# Fitting an antibody Fv to the active-site face of thioredoxin

The site posed a mixed chemical problem: an exposed tryptophan, a cysteine and a proline lay among loops bearing charged side chains and backbone hydrogen-bonding groups. A binder had to cover the nonpolar surface without stranding the polar groups. The target was a thioredoxin from the PVC group of bacteria, and the binder was an antibody Fv. All structures and binding effects reported here came from computation, not measurement.

Target sequence: MPGRIQEAGANEFDSIVASGVVLVDFWAQWCGPCLMQIPILEKVAQKWGDRVKFVKVNVDQNTSIAARHGIRSIPILLLYKDGRVVRQLVGVQSETALDSVLEAVTAAGS

Starting Fv: VH: EVKLEESGGGLVQPGGSMKLSCVASGFTSSDYHMNWVRQSPEKGLEWVAEIKLLTTRGVTYYAESVKGRFTISSDKSKRSVYLQMNNLRAEDTGIYFCSLRLKLSFYWGQGTLVTVSS VL: QAVVTQESALTTSPGETVTLTCRSSTGADGNEGFDNWVQEKPDHLFTGLIGGTSYRVPGVPARFSGSLIGDKAALTITGAQTDDEAIYFCALKTVTSTVFGGGTKLTVL

This is the structural model for those sequences.
């Protein structure tokens, strides 16, 4: 089951992020650091895939989603909990940094 | 071999208009980005405009200094990009380069000189 | 708008390793956007070297490499050659814009 990271577009984005814990990766093919982030996210997704949805949004293909979130620099990760953004992570994130954030968000009852 | 050829530069009076063209060749991708960049002694290199030519649509962006005066457009069948420049000012003087981005790779043309002078 | 800062000039010798740097005024943690590197030779001959921070454009010699060092982008020339004497510009590309640095004049003596 390679790549638990699903590509999301305008038609399905809102329904995907509406419930549970969802990590959203904003990326583009011209963004070298975004490409470095992908294998890190794949590794984190194998660890957290039962508890967290992993989604990527191409900002060139989905300009409305990017504009709605004010995305001007990438990579940027948005962490949703039950339809609300609870964290914004700017730039490339290490596996350790992602584990810490996901532990905090999934452990919180509120 | 990727090649870019700009044309259309010249002398124009302040308040005038000019249209630049760029023809790109030597690549096969249907998704690519084209940029106009200008160079002047006073400002160095300055990005002017971008058109992102995705499979179905183009998305455009402009430097603040040219919004409302310049329009980037394309003819994908000719692999051409254009820059329509209106209400030109002396500060628009410079060498205008066309630049092509294919994912992580990018290429530059040889430039066309635009002089805005009375 | 962001300001992108580069060294104005650097001098090296053939065979030496030299590193050029590029920093954005708005990239406080070094992760805002990423940098492209372009070489300018006379007469206004621009060659793309590095895209996406570290990707070498096909055909660019292997002595050119790109990286991030803290909050700076870096272009490293390992084993500089006299033909590397040129002006090197970096650019910060974002989703909606590109901002160029002032350029670094590299002299190879």
């Amino acid at each position: 089951m390679p790549g638990r990271i699903q590509e999301a577009g305008a038609n399905e984005f809102d329904s995907i992020v509406a419930s549970g814990v969802v990590l959203v990766d904003f990326w583009a093919q011209w963004c070298g650091p975004c490409l470095m982030q992908i294998p890190i996210l794949e590794k984190v997704a194998q660890k957290w895939g039962d508890r967290v949805k992993f989604v990527k949004v191409n900002v060139d293909q989905n300009t409305s989603i990017a504009a709605r979130h004010g995305i001007r620099s990438i990579p940027i990760l948005l962490l949703y909990k039950d339809g609300r953004v609870v964290r914004q992570l700017v730039g490339v994130q290490s596996e350790t940094a992602l584990d810490s954030v996901l532990e905090a968000v999934t452990a919180a009852g509120s | 071999e990727v090649k870019l050829e700009e044309s259309g530069g010249g002398l124009v009076q302040p308040g005038g208009s000019m249209k630049l063209s760029c023809v790109a060749s030597g690549f096969t991708s249907s998704d690519y980005h084209m940029n106009w960049v200008r160079q002047s002694p006073e400002k160095g290199l300055e990005w002017v405009a971008e058109i992102k030519l995705l499979t179905t649509r183009g998305v455009t962006y402009y430097a603040e200094s040219v919004k409302g005066r310049f329009t980037i457009s394309s003819d994908k069948s000719k692999r051409s990009v254009y820059l329509q420049m209106n209400n030109l000012r002396a500060e628009d003087t410079g060498i205008y380069f066309c630049s092509l981005r294919l994912k992580l790779s990018f290429y530059w043309g040889q430039g066309t000189l635009v002089t805005v002078s009375s | 708008q962001a300001v992108v800062t580069q060294e104005s000039a650097l001098t090296t010798s053939p065979g030496e390793t030299v590193t050029l740097t590029c920093r954005s005024s708005t990239g406080a943690d070094g992760n805002e956007g990423f940098d492209n590197w372009v070489q300018e030779k006379p007469d206004h001959l621009f060659t793309g070297l590095i895209g996406g921070t570290s990707y070498r454009v096909p055909g660019v010699p292997a002595r050119f490499s790109g990286s991030l060092i803290g909050d700076k982008a870096a272009l490293t020339i390992t084993g500089a050659q006299t033909d590397d004497e040129a002006i090197y510009f970096c650019a910060l590309k974002t989703v909606t814009s590109t901002v160029f640095g002032g350029g670094t004049k590299l002299t190879v003596l």

Numbering ran sequentially along each chain. Each mutant was built from and compared with the template, the best design up to that point.

## Mutant 1

For light-chain Asn31His + Thr96Gly, the predicted binding verdict was strongly unfavorable. In the template, light-chain Asn31 lay against target Gly91, and light-chain Thr96 grazed target Arg72. The mutant could not be placed reliably on the target, so neither substitution could be singled out.

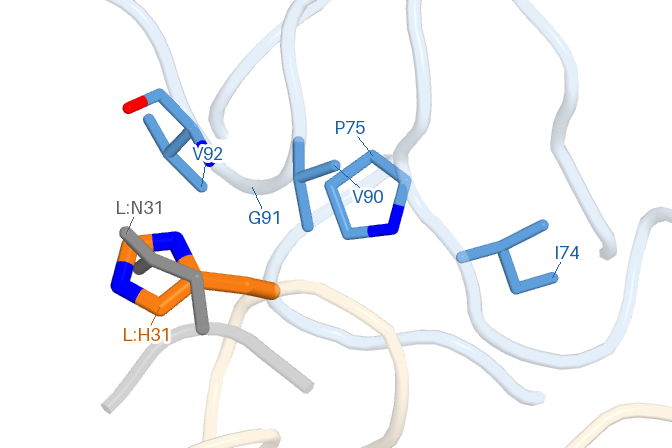
Light-chain Asn31His overlaid on the template's pose near target Val90, Gly91 and Val92, with the old side chain gray, the new one orange and target residues blue. The close-ups each come from a single predicted structure, whose polar contacts are dashed; the text counts only contacts that most of the models share.

## Mutant 2

Heavy-chain Leu104His + light-chain Glu32Tyr + Val95Asp was expected to weaken binding greatly. No dependable pose emerged. Heavy-chain Leu104 had covered target Trp30 and Leu35, while light-chain Glu32 met target Ser73. Light-chain Val95 had nestled among target Val59, Ile71, Arg72 and Ile74, sharing a backbone hydrogen bond with that arginine. Putting polar groups on these largely nonpolar patches was plausibly costly.

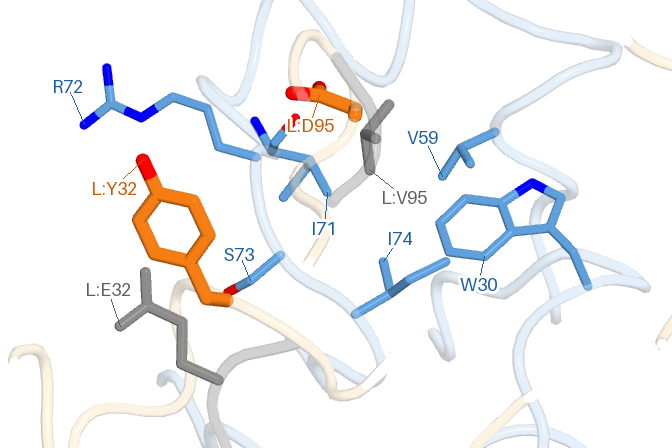
Light-chain Val95Asp and Glu32Tyr overlaid on the template's pose, with target Val59, Ile71, Arg72, Ser73 and Ile74.

## Mutant 3

Heavy-chain Leu53Ser + Lys103Gly + light-chain Asn31Asp had a sharply unfavorable computed effect. Heavy-chain Leu53 had made no lasting contact, but heavy-chain Lys103 had rested on target Gln29, and light-chain Asn31 on target Gly91. Glycine removed a contacting side chain and aspartate added a charge, though with the pose uncertain the cause stayed open.

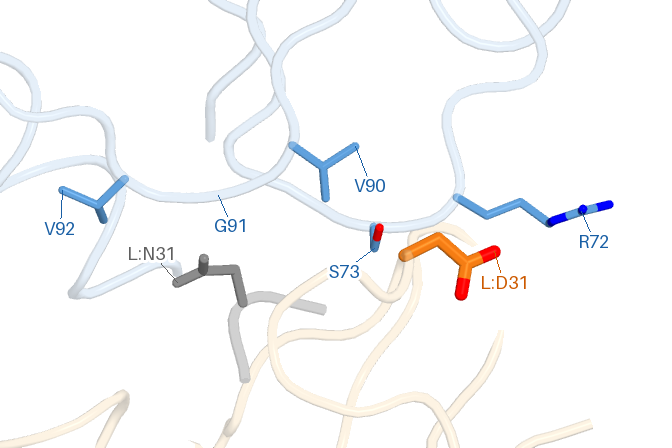
Light-chain Asn31Asp overlaid on the template's pose, with target Ser73, Val90 and Gly91.

## Mutant 4

With heavy-chain Leu53Ile + light-chain Glu32Val, the modelled verdict was favorable, and this mutant became the template. Heavy-chain position 53 stayed out of contact. In CDR-L1, the glutamate against target Ser73 gave way to a valine skimming target Pro33, Ile74 and Pro75. Elsewhere, heavy-chain His33 gained a hydrogen bond to target Asp60, and light-chain Asn31 left target Gly91. Removing a charge beside nonpolar residues may have helped, but the substitutions were not separated.

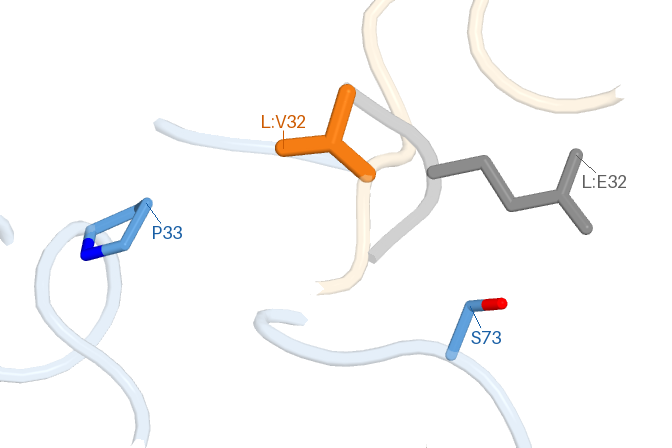
Light-chain Glu32Val with target Pro33 and Ser73.

## Mutant 5

Heavy-chain Asp31Asn + light-chain Gly30Arg + Val95Leu was predicted to weaken binding. Heavy-chain position 31 lost its hydrogen bond to target Gln61, and light-chain position 30 lost its faint contact with target Val90, Gly91 and Val92. Light-chain Leu95 reached further than valine, adding target Trp30 and Ser73, but the backbone bond to target Arg72 disappeared. Heavy-chain His33 also met target Trp30. The extra packing apparently did not repay the losses.

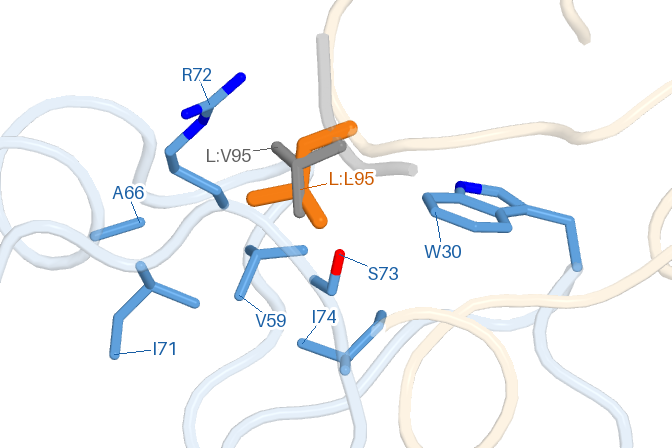
Light-chain Val95Leu with target Trp30, Val59, Ile71, Arg72 and Ile74.

## Mutant 6

For heavy-chain Leu104Phe + light-chain Gly33Tyr + Thr96Ser, the computed effect was strongly unfavorable. The phenylalanine kept target Trp30 and Leu35 and added Gln29 and Gly32. The tyrosine lay against target Pro33, where glycine had only brushed target Ile74. However, light-chain position 96 lost the hydrogen bond to target Arg72 seen in this template, heavy-chain Lys103 left target Gln29, and light-chain Val95 left target Ile74. The new rings may have displaced their neighbors.

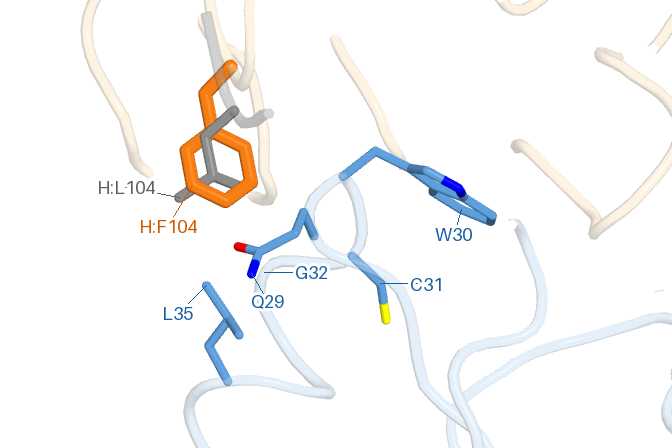
Heavy-chain Leu104Phe with target Gln29, Trp30, Gly32 and Leu35.

## Mutant 7

On heavy-chain Arg101Ser + Lys103Arg + Leu104Ala, the predicted verdict was heavily unfavorable, and the pose was unresolved. These CDR-H3 residues had together covered target Gln29, Trp30 and Leu35. Serine and alanine were probably too short to cover the tryptophan's broad indole ring as arginine and leucine had.

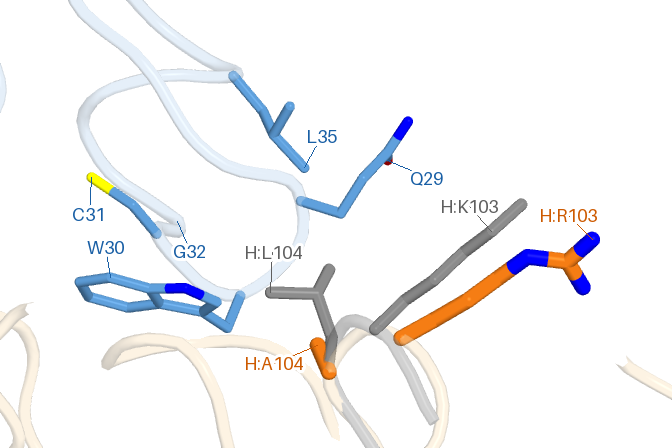
Heavy-chain Leu104Ala and Lys103Arg overlaid on the template's pose, with target Gln29, Trp30 and Leu35.

## Mutant 8

Light-chain Gly52Glu alone was expected to weaken binding severely. This CDR-L2 glycine had sat just within reach of target Trp30 and Gly32, and the mutant had no trustworthy pose. The site probably offered too little room for a side chain, or the loop needed a backbone shape that glycine adopts most easily.

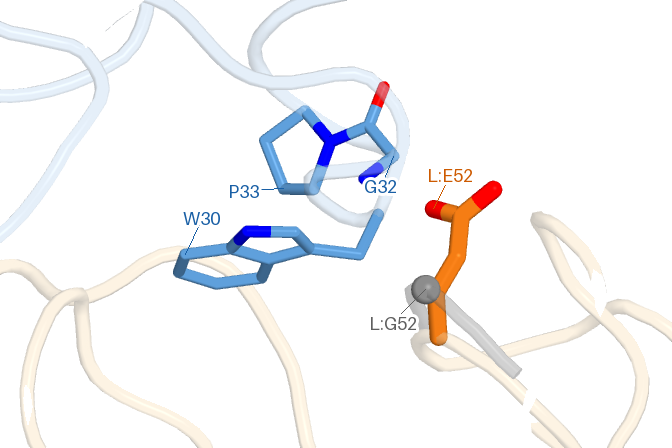
Light-chain Gly52Glu with target Trp30, Gly32 and Pro33.

## Mutant 9

Light-chain Phe34Val had a strongly favorable computed effect and was carried forward as the new template. The phenylalanine had contacted target Trp30, Cys31 and Pro33 in the starting design, but no longer did so consistently in the template. Valine settled against target Trp30 and Cys31, and light-chain Thr53 regained contact with target Pro33. The smaller branched side chain seemed to let the light chain seat better against the active-site motif.

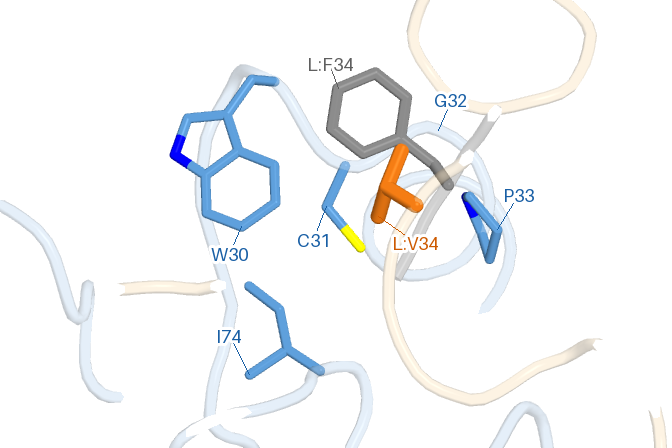
Light-chain Phe34Val with target Trp30, Cys31 and Pro33.

## Mutant 10

For heavy-chain Leu54Tyr + light-chain Lys93Ser, the modelled verdict was unfavorable. Where leucine had skimmed target Asp60 and Gln61, tyrosine lay against Asp60 and hydrogen-bonded to its backbone. Light-chain Val32 also gained a backbone bond to target Ser73. However, heavy-chain Asp31 and His33 lost their bonds to target Gln61 and Asp60, respectively. Serine hardly reached target Trp30, so losing lysine's long aliphatic stem may also have mattered.

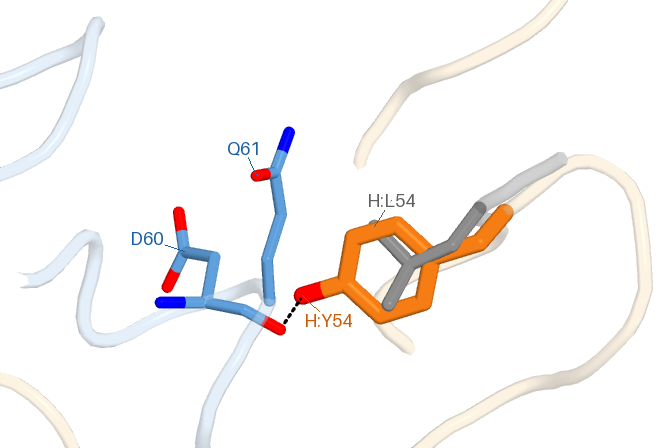
Heavy-chain Leu54Tyr with target Asp60 and Gln61.

## Mutant 11

Heavy-chain Asp31Ser + Leu104Pro + light-chain Gly52Asp was predicted to weaken binding greatly, and no reliable complex was obtained. The substitutions replaced the hydrogen-bond partner of target Gln61, the leucine over target Trp30 and Leu35, and the glycine beside target Trp30, Gly32 and Pro33. Given mutant 8, the acid at light-chain position 52 might have been enough, although proline could also have distorted CDR-H3.

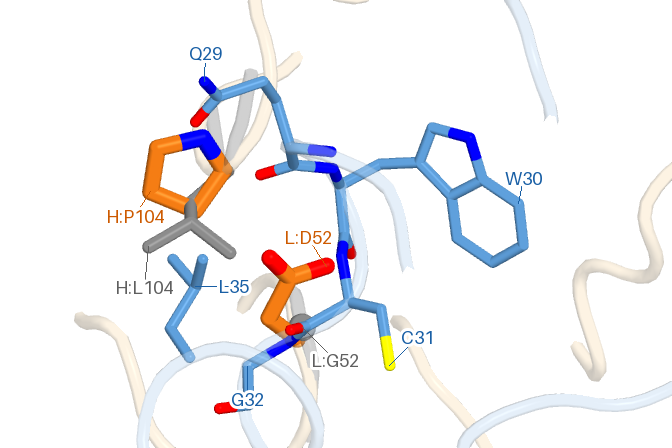
Heavy-chain Leu104Pro and light-chain Gly52Asp overlaid on the template's pose, with target Trp30, Gly32 and Leu35.

## Mutant 12

The computed effect of heavy-chain Leu54Val + light-chain Gly33Asn + Val95Tyr was strongly unfavorable. Heavy-chain Val54 closed in on target Asp60 and Gln61, while light-chain Asn33 lost glycine's slight contact with target Ser73 and Ile74. Light-chain Tyr95 kept target Val59 and reached Ala66, but gave up Ile71 and Arg72, including the backbone bond, which suggested it was too large for valine's niche.

Elsewhere, light-chain Val32 gained target Ile74, light-chain Thr53 left target Pro33, and heavy-chain Asp31 lost its bond to target Gln61.

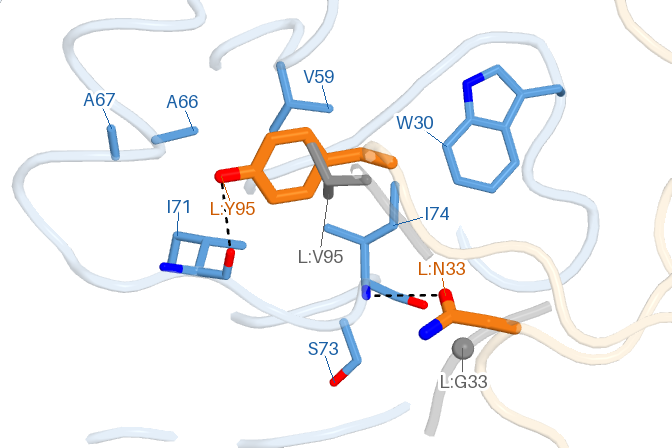
Light-chain Val95Tyr and Gly33Asn with target Val59, Ala66, Ile71, Ser73 and Ile74.

## Mutant 13

For heavy-chain Leu54Val + Leu104Trp + light-chain Gly52Ser, the predicted verdict was sharply unfavorable. Heavy-chain Val54 rested on target Asp60. The new tryptophan kept target Trp30 and Leu35, added Gly32 and hydrogen-bonded to the Gln29 backbone, while the serine bonded to the backbone of target Trp30 and Gly32. Light-chain Val34 replaced light-chain Thr53 on target Pro33, and heavy-chain Asp31 lost target Gln61. These contacts did not explain so large a decline; crowding was one possibility.

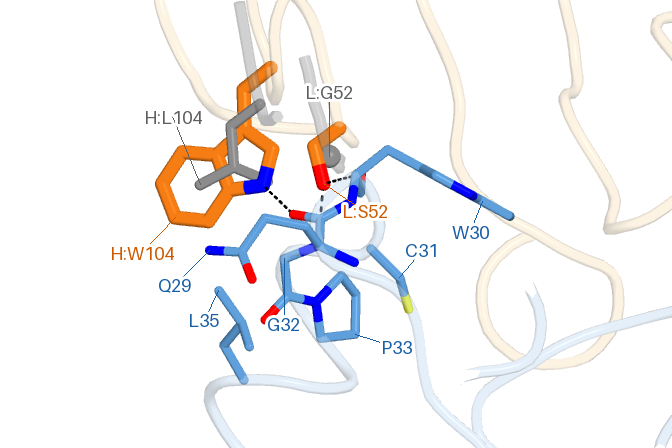
Heavy-chain Leu104Trp and light-chain Gly52Ser with target Gln29, Trp30, Gly32 and Leu35.

## Mutant 14

Heavy-chain Arg101Leu + Leu102Ile + light-chain Asp29Val was expected to strengthen binding, and the mutant became the template. Heavy-chain Leu101 covered target Trp30 as arginine had, but without a charge. The other substituted positions made no lasting contact before or after. Light-chain Asn31 gained a backbone hydrogen bond to target Ser73 and contact with Val90. A more nonpolar cover for the indole or a repositioned CDR-L1 could have accounted for the gain.

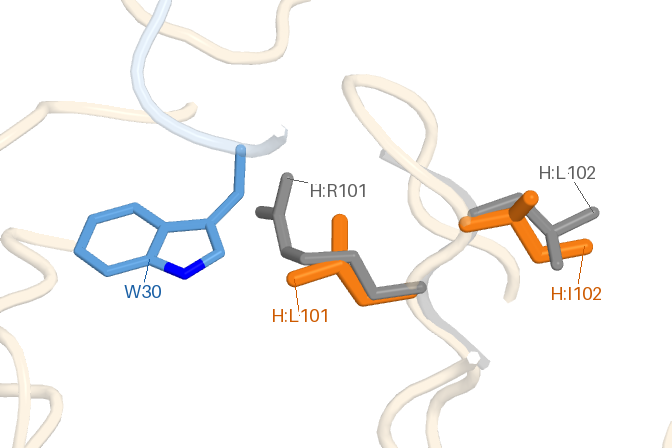
Heavy-chain Arg101Leu and Leu102Ile with target Trp30.

## Mutant 15

Heavy-chain Lys103Arg + light-chain Asn31His + Gly33Phe had an unfavorable computed effect. Arginine hydrogen-bonded to target Gln29, which lysine had simply leaned on. Histidine traded the target Ser73 bond and Val90 contact for Gly91, and phenylalanine lost glycine's slight contact with target Ser73 and Ile74. Light-chain Val95 shifted from target Ile71 to Ile74, and light-chain Val34 displaced light-chain Thr53 at target Pro33. Bulk in CDR-L1 may have unsettled the fit.

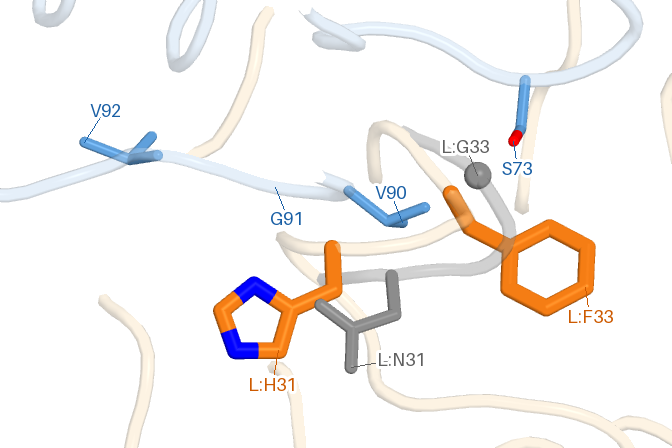
Light-chain Asn31His and Gly33Phe with target Ser73, Val90 and Gly91.

## Mutant 16

For heavy-chain Asp31Tyr, the modelled verdict was neutral, and the template was kept. The hydrogen bond to target Gln61 gave way to a glancing contact. That bond therefore appeared dispensable, making its loss a doubtful explanation for earlier declines.

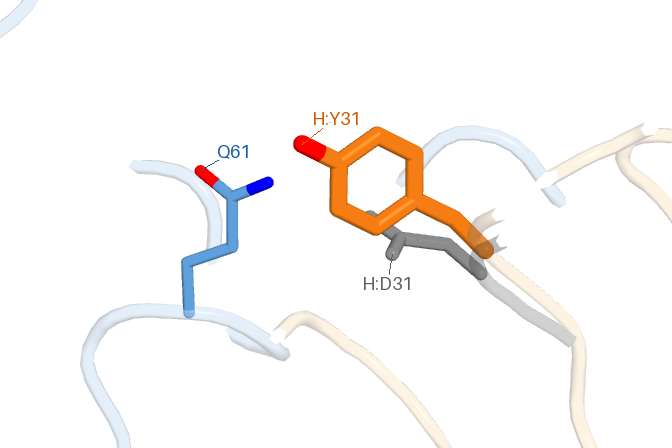
Heavy-chain Asp31Tyr with target Gln61.

## Mutant 17

Light-chain Thr53Gly was predicted to leave binding about unchanged, and the template again stayed. The contact with target Pro33 vanished, while light-chain Gly52 gained a backbone-to-backbone hydrogen bond with target Gly32. The two changes may have offset each other.

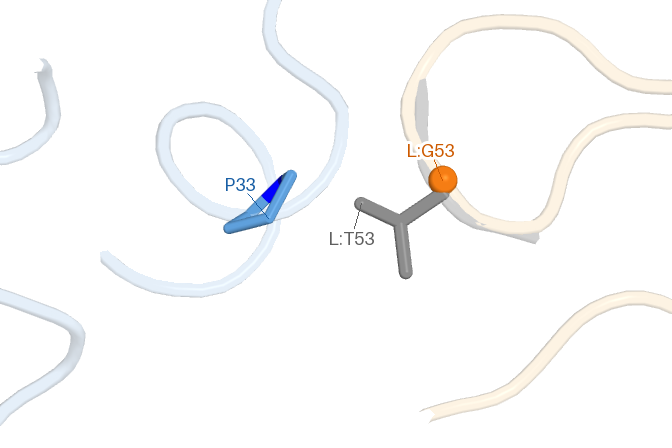
Light-chain Thr53Gly with target Pro33.

## What this target wants from a binder

The best design was mutant 14, with a confidently modelled interface and far better predicted binding than the starting Fv. It carried heavy-chain Leu53Ile + Arg101Leu + Leu102Ile and light-chain Asp29Val + Glu32Val + Phe34Val.

Final Fv: VH: EVKLEESGGGLVQPGGSMKLSCVASGFTSSDYHMNWVRQSPEKGLEWVAEIKILTTRGVTYYAESVKGRFTISSDKSKRSVYLQMNNLRAEDTGIYFCSLLIKLSFYWGQGTLVTVSS VL: QAVVTQESALTTSPGETVTLTCRSSTGAVGNVGVDNWVQEKPDHLFTGLIGGTSYRVPGVPARFSGSLIGDKAALTITGAQTDDEAIYFCALKTVTSTVFGGGTKLTVL

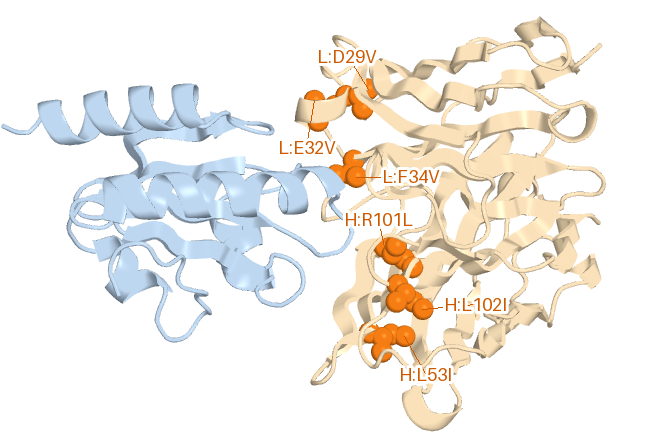
The final complex, with the target pale blue, the binder pale orange and side chains that differ from the start as orange spheres.

The predictions favored aliphatic surfaces around target Trp30, supplied by heavy-chain Leu101 and Leu104, light-chain Val34 and the stem of light-chain Lys93. Valine in place of phenylalanine at light-chain position 34 was the only gain isolated to one substitution.

Along the neighboring target loops, they favored compact residues that preserved backbone hydrogen bonds: light-chain Val95 among target Val59, Ile71 and Arg72, and light-chain Asn31 at target Ser73.

The polar edge had complementary partners, though these were never varied. Heavy-chain Lys52 formed a salt bridge and heavy-chain His33 a hydrogen bond with target Asp60, while heavy-chain Arg57 bonded to target Thr63. Heavy-chain Asp31 and light-chain Thr53 each tolerated the one substitution tried alone.

The predictions argued against replacing light-chain Gly52, most clearly with glutamate. They also disfavored every mutant that changed heavy-chain Leu104 or light-chain Asn31, Gly33 or Val95, although those substitutions always came with others. Overall, they favored modestly sized nonpolar side chains at the center of the site over bulky rings that reached more of the target.